Nanobody design against a Paenibacillus HTH araC/xylS-type domain-containing protein

Target sequence: MTGQSSLRRSIEQSVVPALSARDRFRLVIRYMEDNMGEKLTRQQLAGLLFLHPSYFNRAFKQVYGMSSIQMLRTLRLRRAVQLLEESDHTLEQIAAACGFGEANYFNKVFKERAGQTPGEYRNRMNLNRSVNE

Starting nanobody, numbered sequentially along the chain: QVQLQESGGGLVQPGGSLRLSCAASGSSFILSDVGWYRQPPGKQREWVATIDFRGETTYADSVKGRFAISRDNAKNTVYLQMNDLKPEDTAVYYCNAGLRSRQSWGQGTQVTVSS

None of these binders has been made or tested, and all structures and binding effects are computed predictions.

Step 1. The S28T variant is assessed first, and its predicted binding is weaker than that of the starting design. In CDR1, Ser28 forms a backbone-to-backbone hydrogen bond with target Arg113 and rests against target Ala114. Thr28 keeps only the Ala114 contact, while binder Leu31 loses touch with target Arg113 and binder Arg102 with target Tyr121. Threonine's extra methyl group may disturb how the loop sits, and Ser28 stays.

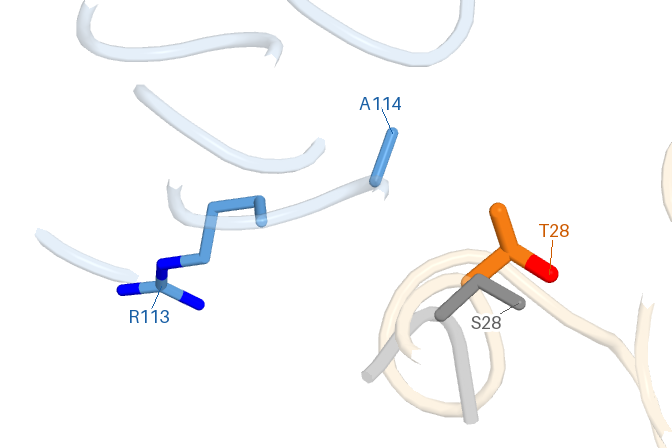
S28T beside target Arg113 and Ala114, with the old side chain in gray, the new one in orange and target residues in blue. These views use one predicted model apiece and draw its polar contacts as dashes; the text follows the consensus of the predictions, so the two can differ.

Step 2. Should F53L+R100H be adopted, the target is predicted to be held far more weakly. Phe53 in CDR2 lies against the target's helical Met71, Thr74, Leu75 and Arg78. Arg100 in CDR3 reaches target Val81 and Gln82 and forms salt bridges with Glu85 and Glu86. The variant cannot be placed reliably. Leucine offers less surface and histidine is shorter and mostly uncharged, so either could be responsible.

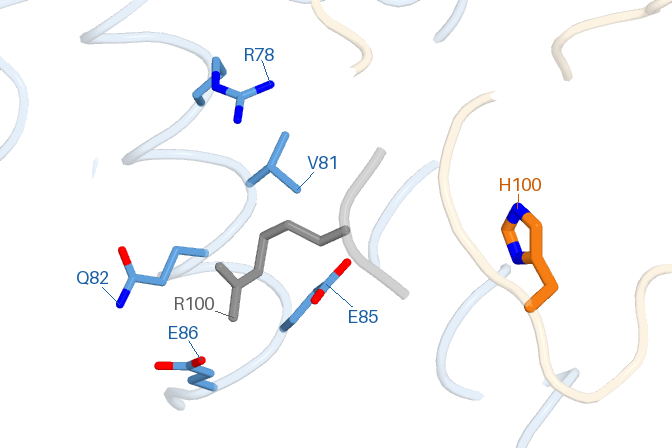
R100H laid onto the earlier design's pose, near target Val81, Gln82, Glu85 and Glu86.

Step 3. L31F+R102K sharply weakens predicted affinity for the target. Leu31 in CDR1 nestles among target Thr74, Leu77, Arg113 and Ala114, with a backbone hydrogen bond to Arg78. Arg102 in CDR3 lies along target Tyr121, Met125 and the like-charged Arg124. No dependable binding arrangement emerges. A rigid ring may fit the leucine's site poorly, and lysine retains the positive charge, but their effects cannot be separated.

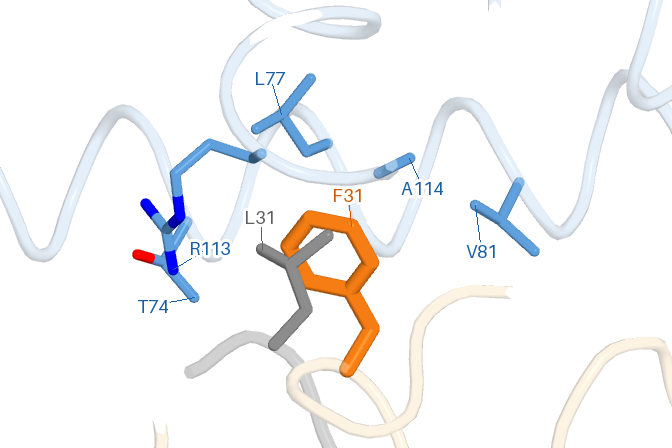
L31F with target Thr74, Leu77, Val81, Arg113 and Ala114.

Step 4. Variant G55N+R102S shows a predicted gain in affinity. Gly55 in CDR2 has no lasting contact, whereas Asn55 hydrogen-bonds to the backbone of target Tyr64. Ser102 still touches target Tyr121 and Met125, and now hydrogen-bonds to Arg124. Elsewhere, binder Arg54 gains a backbone hydrogen bond to target Arg22, and framework Asn73 bonds to the backbone of target Gly65. Binder Ser27 trades its bond to target Gly115 for contact with Ala114. The added polar contacts and relief of charge repulsion could both help, and both substitutions are carried forward.

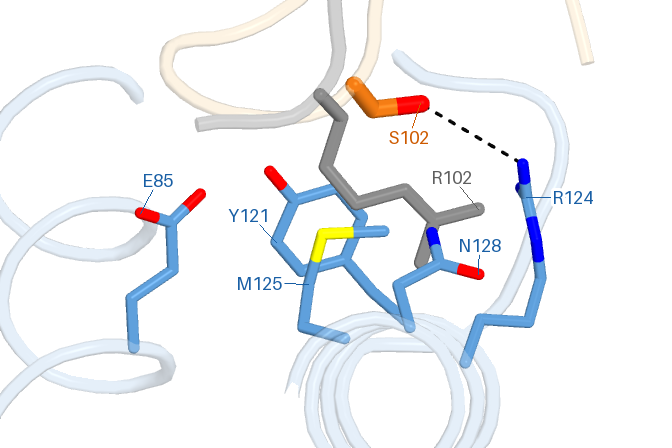
R102S with target Tyr121, Arg124, Met125 and Asn128.

Step 5. Next comes F29I, whose modelled binding is stronger than that of the best design so far. Neither phenylalanine nor isoleucine at this CDR1 position touches the target consistently, and the bond from binder Asn73 to target Gly65 disappears. The contacts do not explain the gain, though an effect on loop shape is possible. Ile29 is kept, joining Asn55 and Ser102.

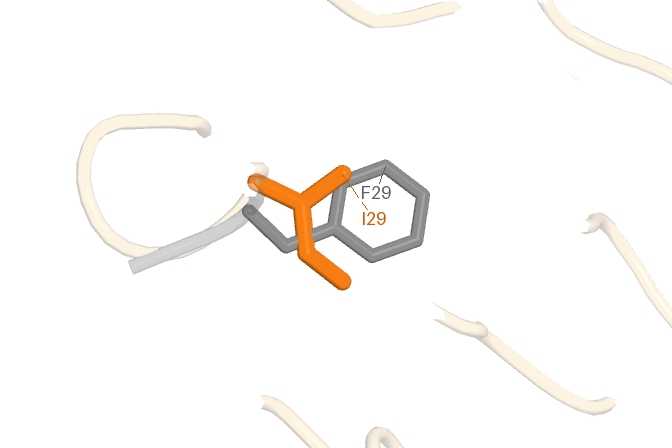
F29I, with no target residue close enough to be drawn.

Step 6. With L31K in place, the target is expected to be held much more weakly. Leu31's packing against target Thr74, Leu77 and Arg113 is gone, as is its backbone bond to Arg78. The nanobody takes a different pose, in which Lys31 makes only backbone-mediated hydrogen bonds with Arg113. This lone substitution suggests that a site built for nonpolar packing, and flanked by arginines, is a poor home for a positive charge.

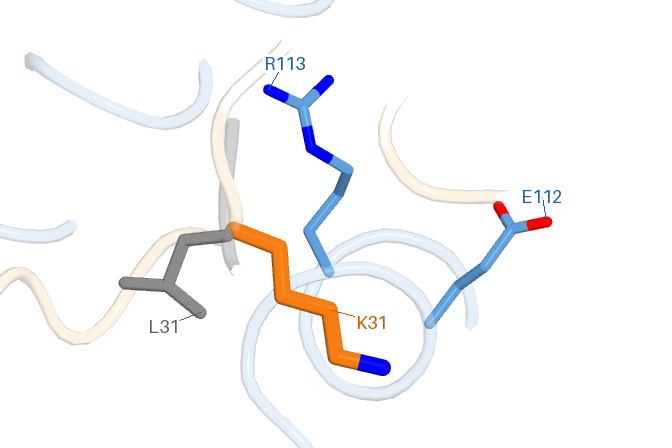
L31K near target Glu112 and Arg113, with the old binder laid onto the new pose.

Step 7. S28K+I30E+S101T greatly lowers computed affinity. Beforehand, Ser28 bonds to the backbone of target Arg113, Ile30 in CDR1 leans on target Met66 and Arg113, and Ser101 in CDR3 hydrogen-bonds to target Glu85. The variant's position on the target is uncertain. Lysine could repel Arg113, glutamate removes a nonpolar partner for Met66, and threonine adds bulk near Glu85, but none is tested alone.

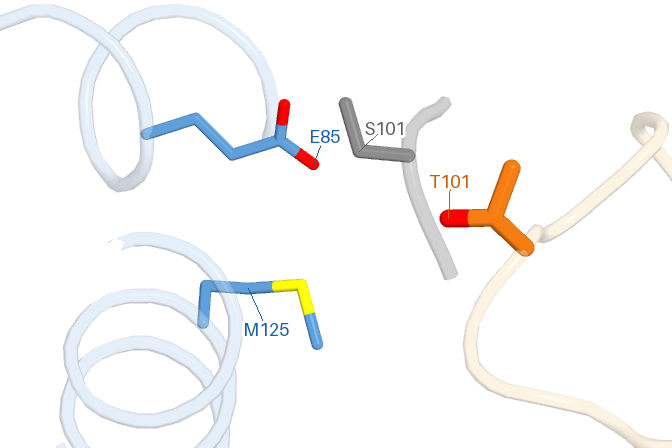
S101T laid onto the earlier design's pose, near target Glu85 and Met125.

Step 8. For F53D+R100N, the prediction is a large loss in affinity. Aspartate puts a small charged group where the Phe53 ring covers target Met71, Thr74, Leu75 and Arg78. Asparagine has neither the reach nor the charge that Arg100 presents to target Glu85 and Glu86. As in step 2, no reliable complex is found, and the cost cannot be divided between the two positions.

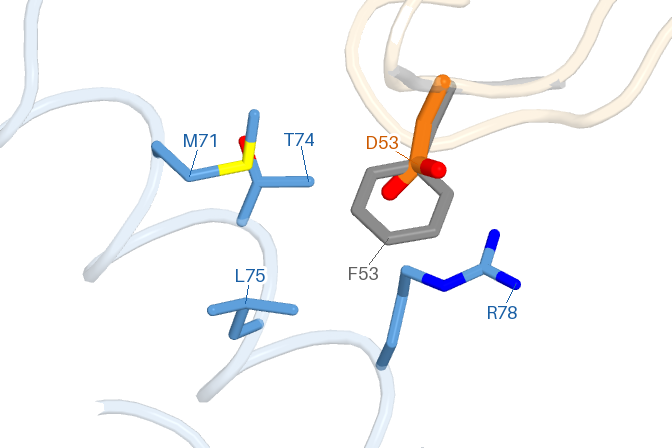
F53D laid onto the earlier design's pose, against target Met71, Thr74, Leu75 and Arg78.

Step 9. The L31F+R100G variant is predicted to bind far more weakly than the best design so far. Phenylalanine again replaces the leucine beside target Thr74 and Leu77, while glycine removes the side chain that spans target Val81, Gln82, Glu85 and Glu86. The binder has no well-defined placement. Both Phe31 variants fare badly, which hints at a poor fit, although each carries a second substitution.

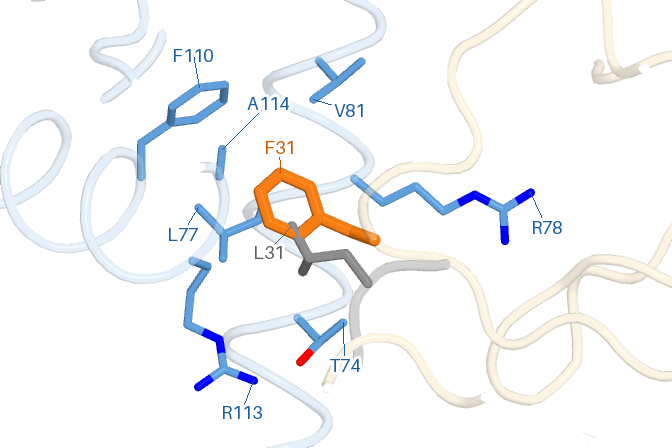
L31F with target Thr74, Leu77, Arg78, Phe110, Arg113 and Ala114.

Step 10. If L99I is adopted, the modelled hold on the target weakens. Leu99 in CDR3 touches target Val81 and Tyr121, whereas Ile99 touches Arg78 and Val81. Binder Ser28 stops packing against target Arg113. New contacts from binder Leu31 to target Ala114, and from binder Asn55 and Asn73 to the target backbone, do not compensate. The two side chains are the same size, so shape probably matters, with isoleucine branching closer to the backbone.

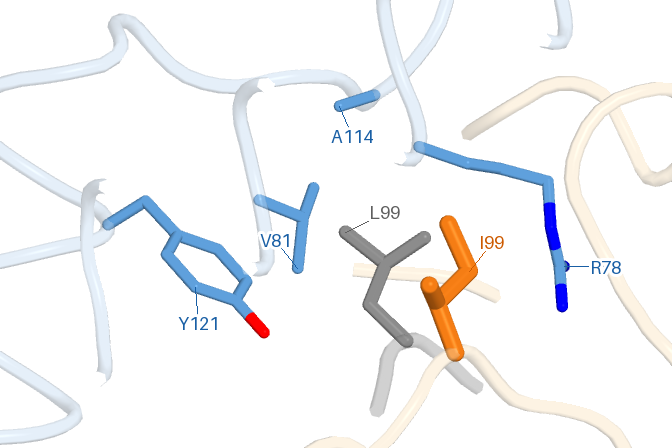
L99I with target Arg78, Val81, Ala114 and Tyr121.

Step 11. S32G+L99V+S102L reduces predicted affinity. Position 32 in CDR1 only grazes target Arg78, as serine or glycine. Val99, branched like isoleucine, also exchanges target Tyr121 for Arg78. Leu102 packs against Tyr121 and makes a backbone hydrogen bond with it, but gives up target Met125. Binder Leu31 shifts from target Thr74 toward Arg78 and Ala114, and binder Gln1 loses a bond to target Arg124. The echo of step 10 makes Val99 a plausible, though unisolated, contributor.

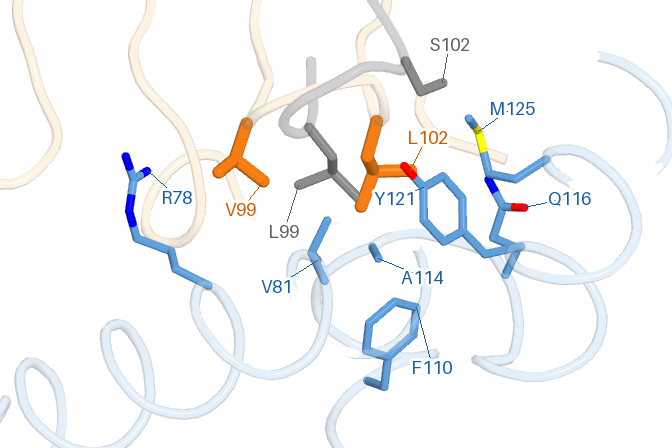
S102L+L99V with target Arg78, Val81, Tyr121 and Met125.

Step 12. Variant I30Y+L99G+S101R gives a steep computed drop in affinity. Tyr30 leaves target Met66, keeps Arg113 and hydrogen-bonds to Thr74. Gly99 retains none of leucine's packing. Arg101 touches target Glu85 without serine's hydrogen bonds and comes close to the like-charged target Arg129. The pose shifts, and although binder Glu56 gains a bond to target Tyr64, binder Ser27 and Ser28 lose their contact with target Ala114 and backbone bond to Arg113, respectively. Lost packing and new repulsion may both contribute.

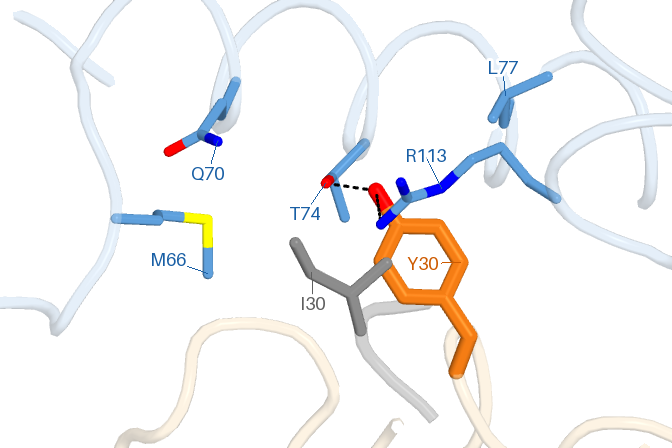
I30Y with target Met66, Gln70, Thr74, Leu77 and Arg113.

Step 13. Predicted binding of L31M+R54Q+S101I is much weaker than that of the best design so far. Methionine is longer and more flexible than the leucine beside target Thr74 and Leu77. Glutamine removes the charge of Arg54, which lies on target Tyr64 and Met71 in CDR2's part of the interface. Isoleucine lacks the hydroxyl that Ser101 offers target Glu85. With no trustworthy pose, the loss cannot be traced to any one of them.

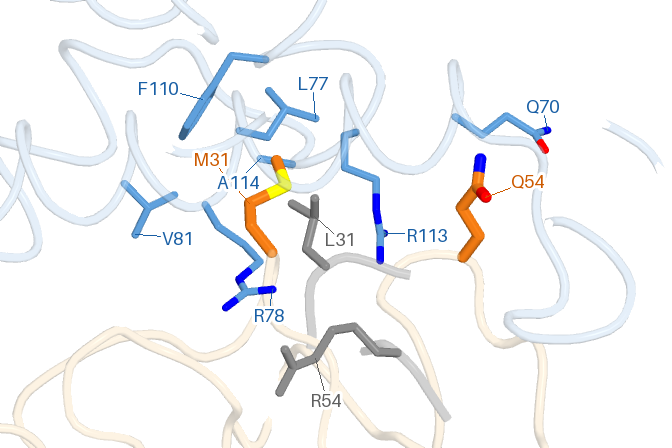
L31M+R54Q, with target Leu77, Arg78, Phe110, Arg113 and Ala114 among the residues drawn.

Step 14. Should L99Y+R100K be introduced, the predicted grip on the target loosens greatly. Tyr99 touches target Arg78 and Val81 but not Tyr121. Lys100 keeps target Val81, Gln82 and the salt bridge to Glu86, yet loses Glu85. Farther away, binder Ile30 leaves target Met66 and binder Arg54 loses its backbone bond to target Arg22. These distant losses suggest that the CDR3 changes disturb the seating of the whole nanobody.

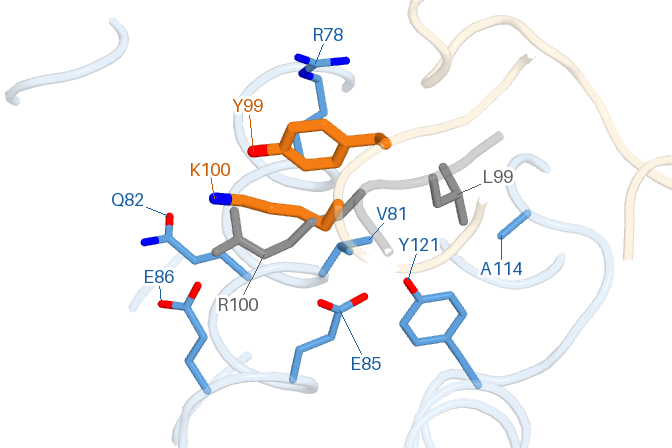
R100K+L99Y with target Arg78, Val81, Gln82, Glu85, Glu86 and Tyr121.

Step 15. S32Y+D52T+R54Q improves predicted affinity. Tyr32, like serine, only brushes target Arg78, and position 52 in CDR2 makes no steady contact before or after. Gln54 preserves arginine's packing on target Tyr64 and Met71 and its backbone bond to Arg22, so R54Q alone is unlikely to explain step 13. Binder Ser27 and Asn55 gain bonds to the backbones of target Arg113 and Val63, respectively, and binder Leu31 regains target Ala114. Meanwhile binder Leu99 loses target Tyr121 and binder Arg100 loses target Glu85, so neither contact appears essential. The benefit may be indirect and cannot be assigned to one substitution. All three are carried forward.

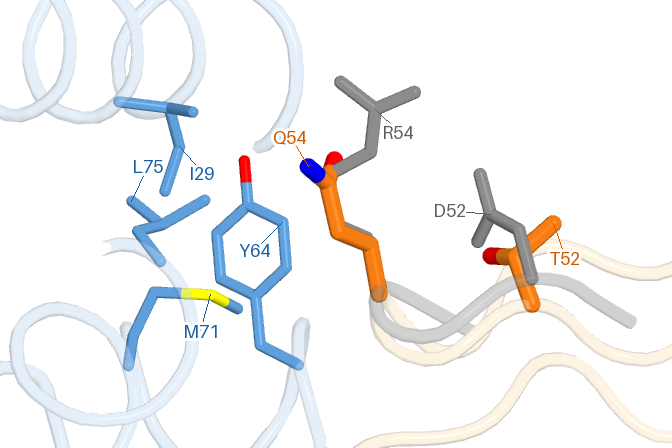
R54Q+D52T with target Ile29, Tyr64, Met71 and Leu75.

Step 16. Variant I30S+Y32D+F53Y shows a large predicted loss in affinity. Serine removes the nonpolar bulk that Ile30 sets against target Met66, and aspartate puts a charge at the edge of the interface near target Arg78. Tyrosine adds a hydroxyl to the ring covering target Met71, Thr74 and Leu75. The variant cannot be positioned with confidence, so the share of each substitution is unknown.

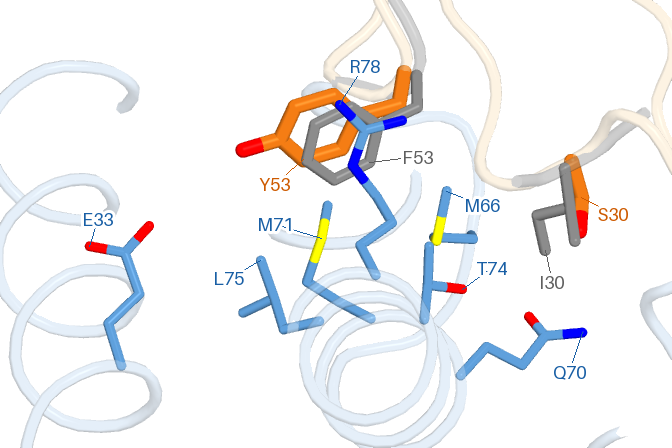
F53Y+I30S laid onto the earlier design's pose, near target Met66, Met71, Thr74, Leu75 and Arg78.

The best design overall comes from step 15 and carries F29I+S32Y+D52T+R54Q+G55N+R102S. It is predicted to bind far better than the starting nanobody, with a confidently modelled interface.

Final sequence: QVQLQESGGGLVQPGGSLRLSCAASGSSIILYDVGWYRQPPGKQREWVATITFQNETTYADSVKGRFAISRDNAKNTVYLQMNDLKPEDTAVYYCNAGLRSSQSWGQGTQVTVSS

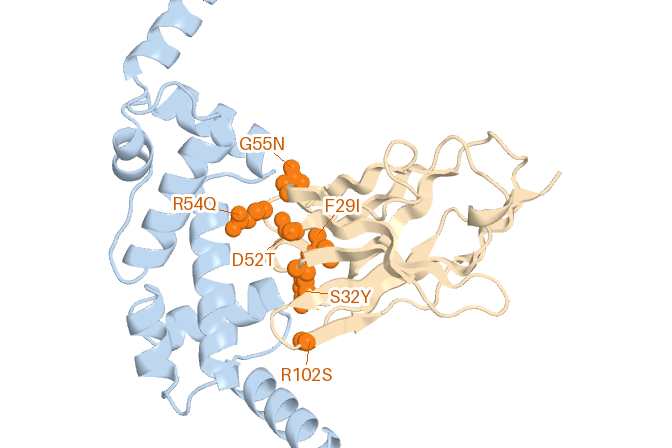
The final complex, with the target in pale blue, the binder in pale orange and side chains that differ from the start as orange spheres.

The predictions favor a binder that covers the target's helical face with closely fitted nonpolar side chains: Leu31 against Thr74, Leu77, Arg113 and Ala114, Phe53 against Met71, Thr74, Leu75 and Arg78, Leu99 against Arg78 and Val81, and Ile30 against Met66. Every variant altering one of these binder residues fares worse, although only positions 31 and 99 are changed alone.

Around this core, the predictions favor polar groups matched to their neighbors. Binder Asp33 pairs with target Arg78, and binder Glu56 with target Arg22 and Arg26, though neither is varied. Small serines at binder positions 27 and 28 bond to the target backbone around Arg113, and binder Ser101 bonds to target Glu85. The long binder Arg100 lies along target Val81 and Gln82. Neutral polar residues suit binder positions 54 and 55 near target Tyr64, and position 102 near target Arg124 and Met125, on the evidence of combined substitutions.

The clearest things to avoid are lysine at binder position 31, threonine at 28 and isoleucine at 99. Replacing Phe53, Arg100 or Ser101 also looks unfavorable, but only as seen in combinations. Binder positions 29, 32 and 52, which touch the target little or not at all, appear to leave more room for change.